A glutamine on a helix of a bacterial killer suppression protein lies amid the site studied here, within reach of two loops of a 124-residue nanobody. The structures and binding outcomes described are all computed, and none comes from an experiment.

Target: MEVLFATRKLQRRLNSMAELRKAYGDPMARKIALRLQQMSAARHLGDLRNLPGRWHELTGDLQDCLACDLAGPYRLIFRPTEESPPRSAGGGLDWSAVDSVTVTDIDDYH

Starting nanobody: QVQLQESGGGLVQAGGSLRLSCAASGRTSSINNVGWFRQAPGKEREFVATVGWLGDIPVYADFVKGRFTLSRDNAKNMVYLQMNSLKPEDTAVYYCGAGPGIVFSRSSEGYDYWGQGTQVTVSS

Backbone model:
Amino acid sequence: MEVLFATRKLQRRLNSMAELRKAYGDPMARKIALRLQQMSAARHLGDLRNLPGRWHELTGDLQDCLACDLAGPYRLIFRPTEESPPRSAGGGLDWSAVDSVTVTDIDDYH
Amino acid sequence: QVQLQESGGGLVQAGGSLRLSCAASGRTSSINNVGWFRQAPGKEREFVATVGWLGDIPVYADFVKGRFTLSRDNAKNMVYLQMNSLKPEDTAVYYCGAGPGIVFSRSSEGYDYWGQGTQVTVSS
């Protein structure tokens, strides 16, 4: 599926292995690269649900955002690129209908 | 500064197999994705398959899924395309491309370096 980045600065940092290693060190860089490749290889969010990485929706201030695990306490934050993304009957995102995402942040649980 | 060289093309009968190889040399630290494309006479260059240098996640075009298998040998900087159950429609020049992005590209525009191509001809 299509994987975009919220800013050019974020794109330059995350879509380059050299920049990832420089910013985060080798173990974290490899994990970020793996997650980005899983996302880009998927047809839609539905393909990610059962992969390693604890892919899940967020709540509260991050409503309609998603996260997956990185190394240690860090997670990759992203959202559907469409501002009004398709909904399931239960009110959450329709994962099989989301085929473009925008990476917004790397966050820690601390 | 990155050099790519394809090999393994040739003439085979329909239903036959070939293994294509892509050897990368030079400043390979500047590439992350290696992909295969093909071009038949009178057609545009078409995505076949790609794999990330650090990941084990191959991506295939829908038309080749199940017949072709990507693999890699990191010690030799090699990417292989095992092509089985070949059809006359698979006749093309096959190109190896390499690019700097981590996110996979299915477009030739996402790749900065190209090999010279290897001819695959499948006779009926």

Residues are numbered sequentially along each chain, without an antibody numbering scheme. The glutamine is the target's Gln37. Every mutation is in the nanobody, and each round is compared with the parent, the best design so far.

## Round 1: position 101

Gly101, in the nanobody's CDR3 loop, only grazes the target's Asn15. What does Gly101→Ser do?

Result: Predicted binding is essentially unchanged, and the parent stays. Serine is just as marginal a contact, although neighboring Ile102 gains a backbone-to-backbone hydrogen bond with the target's Asn15.

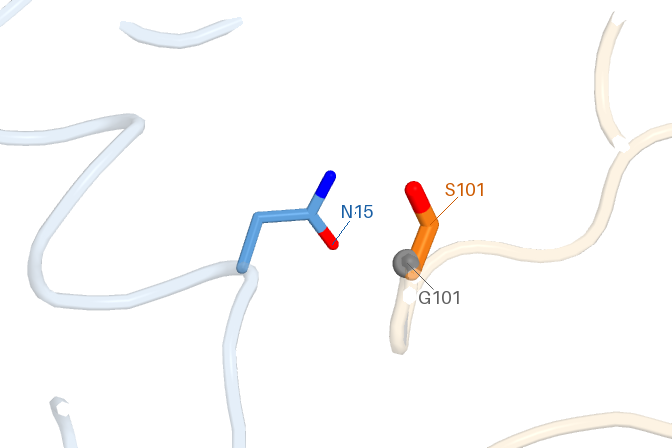
Gly101→Ser beside target Asn15, with the old side chain gray, the new one orange and target residues blue. Dashes in these pictures mark polar contacts in a single prediction; the text follows the consensus of the predictions, so the two can differ.

## Round 2: position 32

Asn32 in CDR1 brushes the target's Met17. How does Asn32→Tyr fare?

Result: The calculation disfavors it, so it is dropped. Tyrosine rests against the target's Met17 and Gln37, and nanobody Asn33 gains a hydrogen bond to that glutamine. These added contacts do not explain the loss.

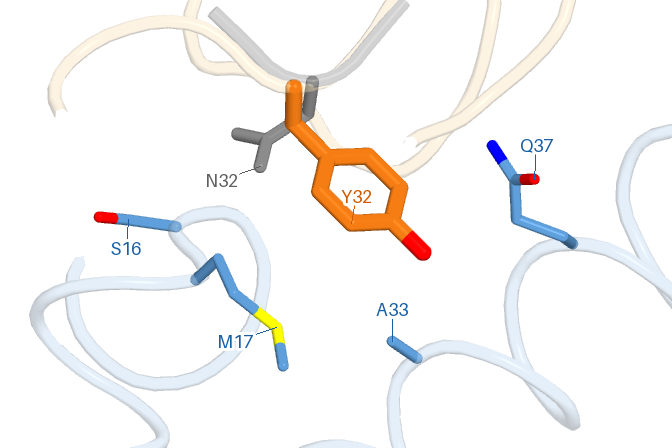
Asn32→Tyr with target Ser16, Met17, Ala33 and Gln37.

## Round 3: position 55

Gly55 in CDR2 makes scant contact with the target's Gln37. What follows from Gly55→Asn?

Result: Predicted binding is improved, and this becomes the parent. Asparagine lies against the target's Leu34 and hydrogen-bonds to Gln37. Its amide probably supplies a polar partner where glycine has no side chain to offer.

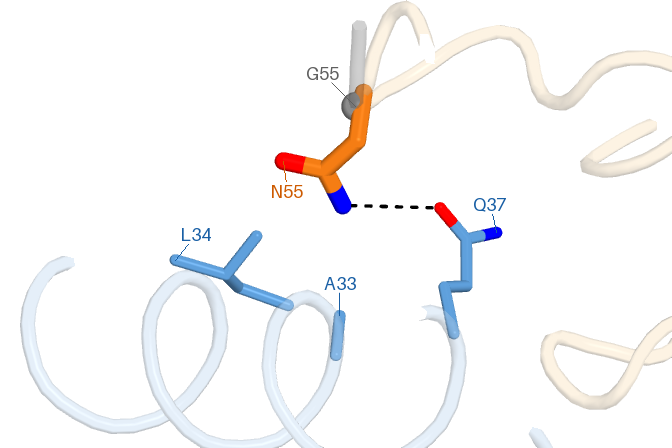
Gly55→Asn with target Ala33, Leu34 and Gln37.

## Round 4: position 108

Ser108 in CDR3 has no lasting contact with the target. Does Ser108→Pro matter?

Result: Predicted binding stays level, and the parent is kept. Proline also stays clear of the target, and the loop apparently tolerates its rigid ring.

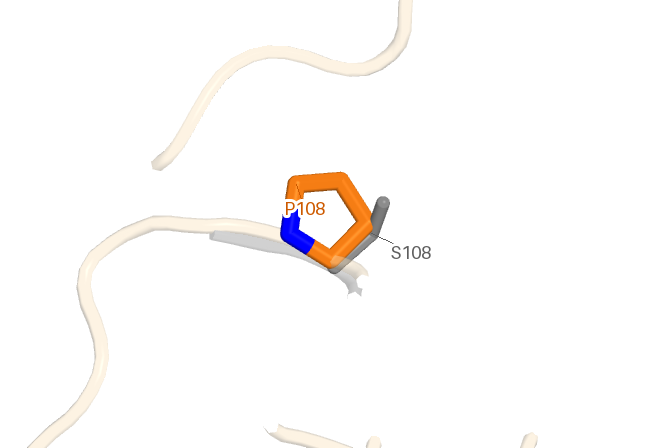
Ser108→Pro, with no target residue near enough to draw.

## Round 5: positions 59, 101 and 103

Val59 in CDR2 meets the target's Ala41, and Gly101 skims Asn15. Val103 in CDR3 sits against the target's Val3, Phe5 and Asn15. What about Val59→Asp + Gly101→Ala + Val103→Ile?

Result: This variant is expected to be a much weaker binder and is discarded. Isoleucine adds the target's Leu36 and alanine changes little, but aspartate leaves Ala41. Nanobody Leu54 and Asn55 also lose their earlier contacts. A charge replacing a nonpolar contact may unsettle CDR2, though no mutation is isolated.

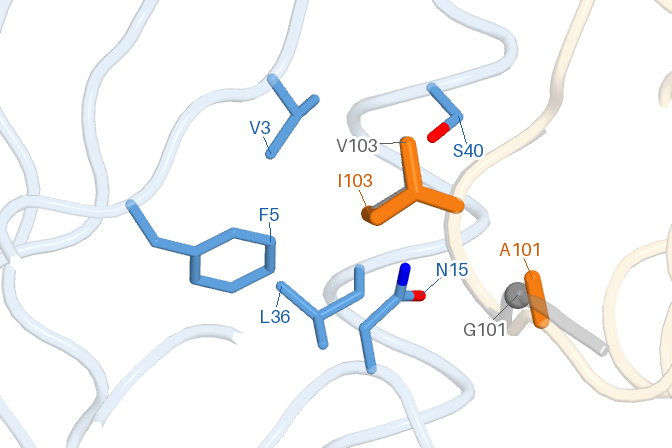
Val103→Ile and Gly101→Ala with target Val3, Phe5, Asn15, Leu36 and Ser40.

## Round 6: positions 52 and 103

Gly52 in CDR2 just reaches the target's Gln37, while Val103 covers Val3, Phe5 and Asn15. How does Gly52→Ser + Val103→Ala compare?

Result: Predicted binding is reduced, and the parent stands. Serine hydrogen-bonds to the target's Gln37. Alanine keeps the backbone bond to Asn15 but nestles only against Val3, so lost nonpolar contact plausibly outweighs the new bond.

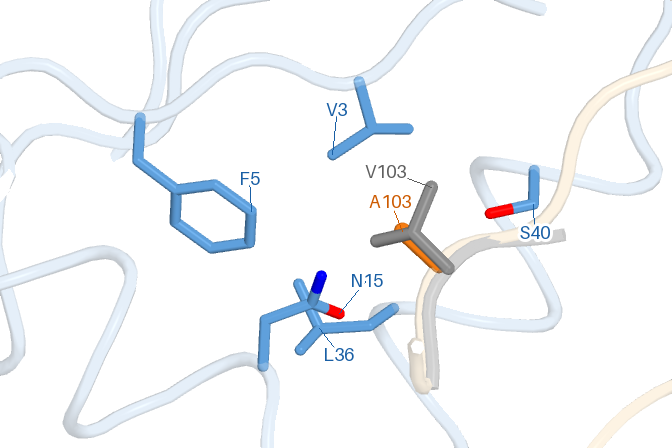
Val103→Ala with target Val3, Phe5, Asn15, Leu36 and Ser40.

## Round 7: positions 55, 103 and 109

Asn55 engages the target's Leu34 and Gln37, Val103 lies on its Val3, Phe5 and Asn15, and Glu109 in CDR3 has no stable partner. What comes of Asn55→Thr + Val103→Leu + Glu109→Gly?

Result: The calculation shows no clear preference, so none is kept. Threonine preserves the bond to the target's Gln37, leucine reaches Leu36, and glycine stays out of contact. Nanobody Arg106 loses its bond to the target's Ser40, so gains and losses may cancel.

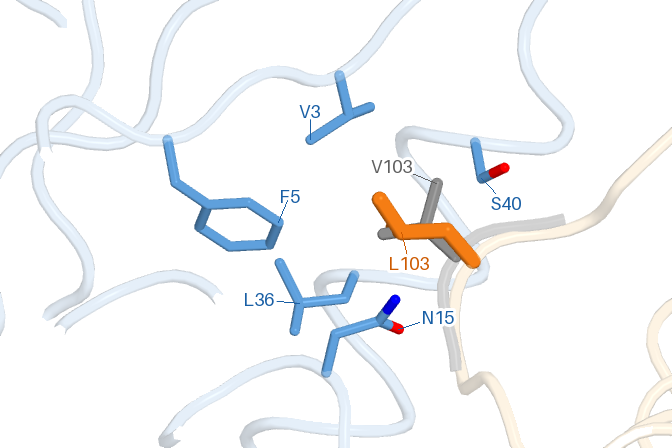
Val103→Leu with target Val3, Phe5, Asn15, Leu36 and Ser40.

## Round 8: position 106

Arg106 in CDR3 hydrogen-bonds to the backbone of the target's Ser40. What is the effect of Arg106→Glu?

Result: It is strongly disfavored by the calculation and set aside. The nanobody cannot be placed reliably. Glutamate cannot donate a hydrogen bond to a backbone carbonyl, but round 7 loses that bond without net cost, so the charge reversal may matter too.

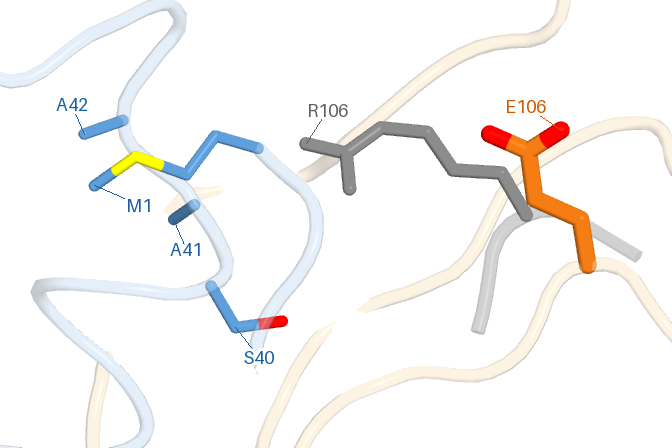
Arg106→Glu with target Met1, Ser40, Ala41 and Ala42.

## Round 9: positions 101 and 104

Gly101 lightly touches the target's Asn15. Phe104 in CDR3 lies across the target's Gln37, Ser40 and Ala41, its backbone bonded to Ser40. Where does Gly101→Asn + Phe104→Thr lead?

Result: Predicted binding is greatly reduced, and the parent remains. Asparagine settles against the target's Asn15 and threonine adds a hydrogen bond to Ser40, but the ring's packing is gone. Polar bonds may be poor substitutes for it, though either mutation could contribute.

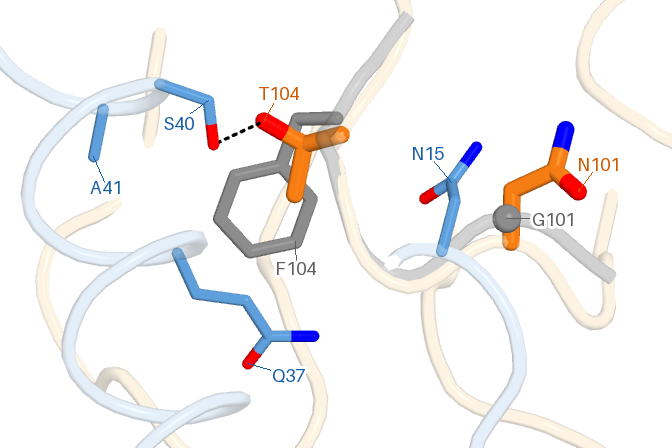
Phe104→Thr and Gly101→Asn with target Asn15, Gln37, Ser40 and Ala41.

## Round 10: positions 52, 101 and 103

Gly52 and Gly101 graze the target's Gln37 and Asn15 respectively, and Val103 contacts its Val3, Phe5 and Asn15. How does Gly52→Ser + Gly101→Ser + Val103→Leu perform?

Result: A stronger binder is expected, and all three mutations enter the parent. Ser52 hydrogen-bonds to the target's Gln37, Leu103 extends to Leu36, and Ile102 gains a backbone bond with Asn15. Each mutation has appeared before without a gain, so the benefit may depend on combining polar bonds with fuller nonpolar contact.

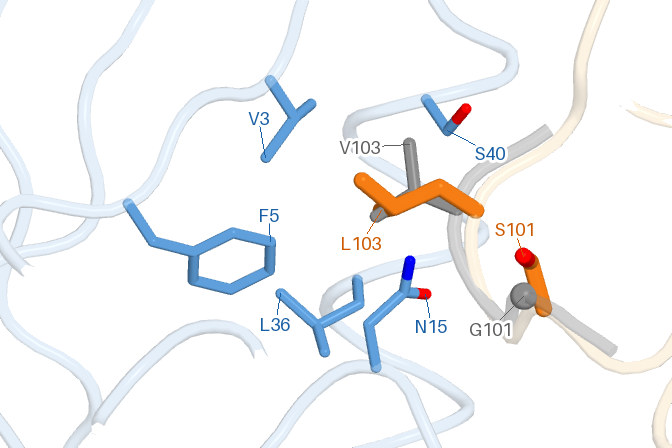
Val103→Leu and Gly101→Ser with target Val3, Phe5, Asn15, Leu36 and Ser40.

## Round 11: positions 54 and 104

Leu54 in CDR2 leans on the target's Met17, and Phe104 spans its Gln37, Ser40 and Ala41. What happens with Leu54→Arg + Phe104→Leu?

Result: Predicted binding is about the same, and neither is retained. Arginine keeps the target's Met17 contact but approaches the like-charged Arg21. Leucine still covers Gln37 and Ala41, suggesting that position 104 need not be aromatic.

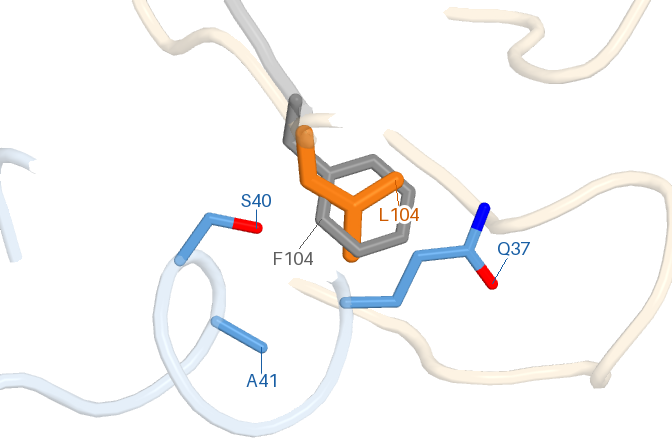
Phe104→Leu with target Gln37, Ser40 and Ala41.

## Round 12: positions 52, 102 and 106

Ser52 bonds to the target's Gln37, and Arg106 to its Ser40. Ile102 in CDR3 sits among the target's Asn15, Ser16, Met17, Leu20, Ala33 and Leu36. What does Ser52→Ile + Ile102→Trp + Arg106→Leu bring?

Result: Predicted binding falls sharply, and the parent is kept. No dependable binding arrangement emerges. Tryptophan may be too bulky for the pocket, and the other mutations remove hydrogen-bonding side chains, so the cause cannot be singled out.

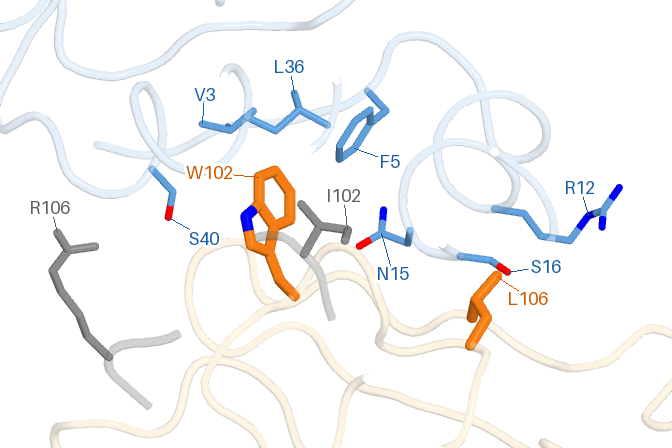
Ile102→Trp and Arg106→Leu with target Val3, Phe5, Arg12, Asn15, Ser16, Leu36 and Ser40.

## Round 13: position 104

Phe104 rests on the target's Gln37, Ser40 and Ala41. How does Phe104→Glu compare?

Result: A far weaker binder is expected, so phenylalanine stays. Glutamate makes no lasting contact, and the nanobody shifts, with Val59 leaving the target's Ala41. Burying a charge against this uncharged patch is probably too costly.

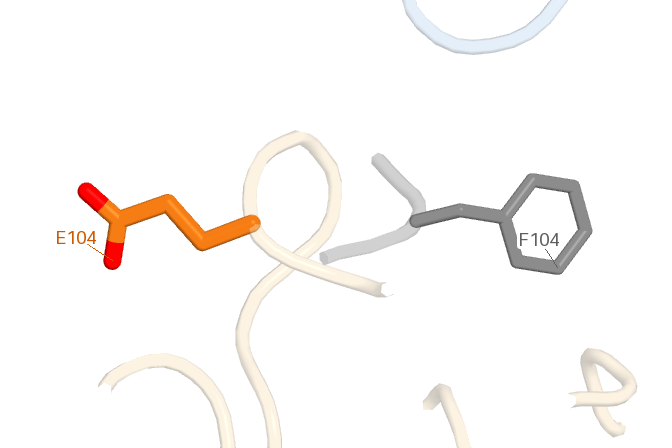
Phe104→Glu, with the old binder overlaid on the new pose and no target residue near enough to draw.

## Round 14: positions 58 and 104

Pro58 in CDR2 has no persistent target contact, while Phe104 covers the target's Gln37, Ser40 and Ala41. What results from Pro58→Glu + Phe104→Ile?

Result: The calculation favors this pair, which joins the parent. Glutamate stays out of contact, and isoleucine retains the target's Gln37 and the backbone bond to Ser40. Nanobody Asn33 and Leu54 now engage Gln37, while Ser101 bonds to Asn15 and Ile102 loses one bond there. The loops may settle better, but neither mutation can be credited alone.

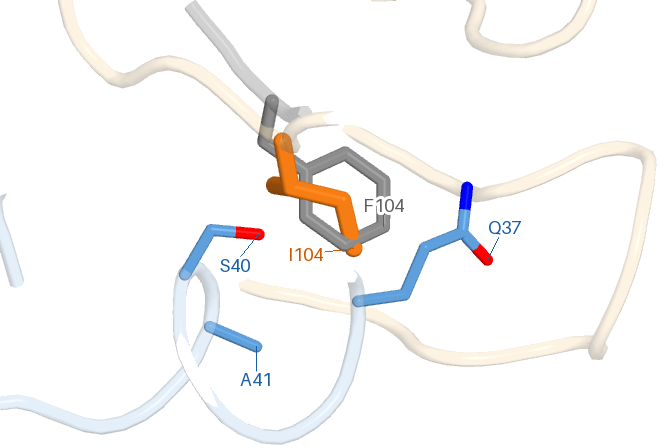
Phe104→Ile with target Gln37, Ser40 and Ala41.

## Round 15: position 104

Ile104 presses on the target's Gln37 and bonds through its backbone to Ser40. What does Ile104→Gly do?

Result: Predicted binding is much reduced, and isoleucine stays. Glycine loses hold of the target, and nanobody Leu54, Ser101 and Leu103 each give up a contact. A sizeable nonpolar side chain here seems to brace its neighbors.

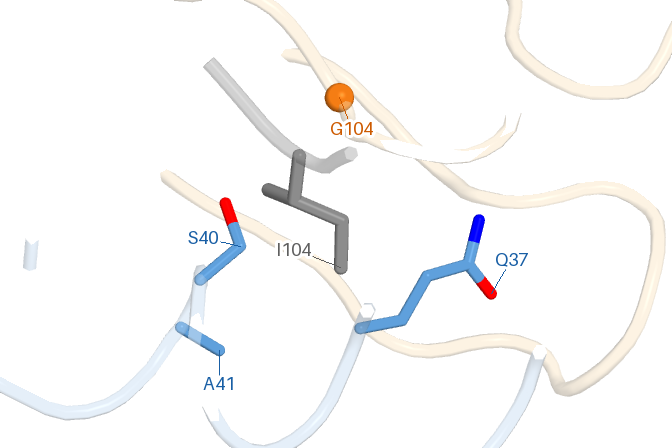
Ile104→Gly with target Gln37, Ser40 and Ala41.

## Round 16: positions 102 and 103

Ile102 fills the pocket around the target's Met17, Leu20 and Ala33, and Leu103 covers its Val3, Phe5, Asn15, Leu36 and Ser40. How does Ile102→Glu + Leu103→Gly fare?

Result: The pair is heavily disfavored by the calculation and dropped. The nanobody's placement becomes uncertain. A charge in a largely nonpolar pocket and a missing side chain next door could both contribute.

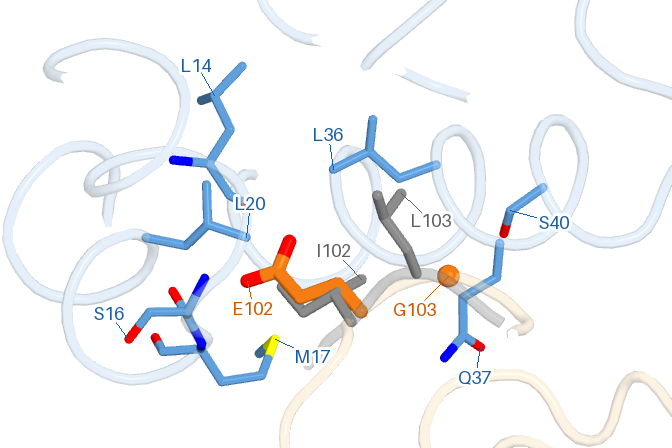
Ile102→Glu and Leu103→Gly, overlaid on the parent's pose, with target Leu14, Ser16, Met17, Leu20, Leu36, Gln37 and Ser40.

## Round 17: position 101

Ser101 hydrogen-bonds to the target's Asn15. What changes with Ser101→Thr?

Result: Predicted binding holds steady, and serine is retained. Threonine lies against the target's Asn15 without that bond, while Ile102 regains its backbone-to-backbone bond there, perhaps an even trade.

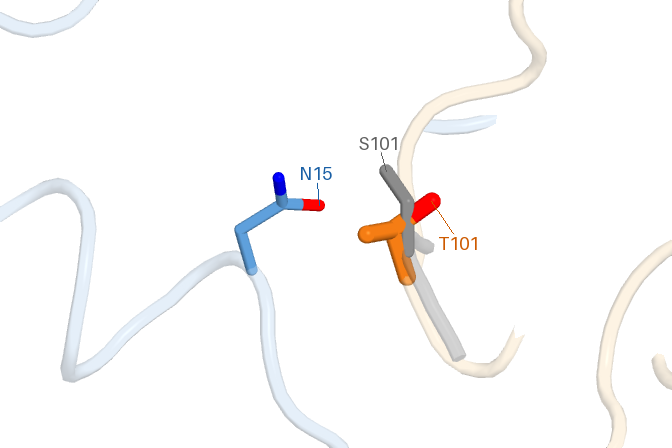
Ser101→Thr beside target Asn15.

## What this target wants

The best design comes from round 14 and carries Gly52→Ser + Gly55→Asn + Pro58→Glu + Gly101→Ser + Val103→Leu + Phe104→Ile. Its interface is modelled confidently, and its predicted binding is far better than the starting nanobody's.

Final nanobody: QVQLQESGGGLVQAGGSLRLSCAASGRTSSINNVGWFRQAPGKEREFVATVSWLNDIEVYADFVKGRFTLSRDNAKNMVYLQMNSLKPEDTAVYYCGAGPSILISRSSEGYDYWGQGTQVTVSS

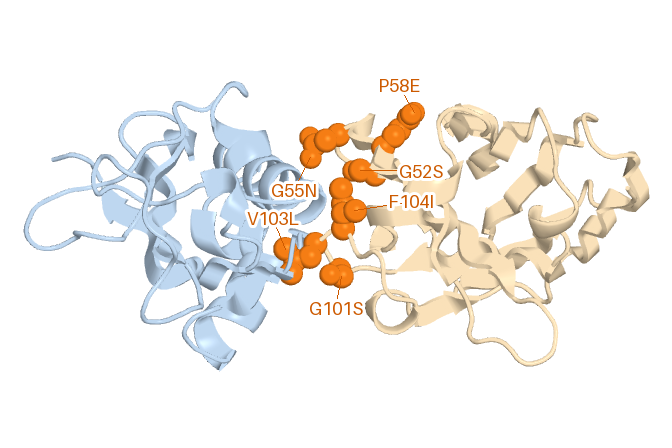
The final complex, with the target pale blue, the nanobody pale orange and side chains that differ from the start as orange spheres.

The predictions favor a nonpolar core at nanobody positions 102 to 104, with backbone hydrogen bonds to the target's Asn15, Gln37 and Ser40. Isoleucine suits the pocket at 102, leucine at 103 reaches the target's Val3, Phe5 and Leu36, and 104 accepts isoleucine, leucine or phenylalanine.

Around that core, they favor small polar side chains at 52 and 55, which join Asn33 in bonding to the target's Gln37. Serine or threonine serves at 101. The favored design also keeps Val59 against the target's Ala41, Arg106 bonded to the backbone of Ser40 and Ala41, and framework Asp62 in a salt bridge with the target's Arg43.

The clearest things to avoid in these calculations are glutamate at 104 or 106, glycine at 104 and tyrosine at 32. Aspartate at 59, tryptophan or glutamate at 102, alanine or glycine at 103 and threonine at 104 are also suspect, though each is tested only alongside other mutations.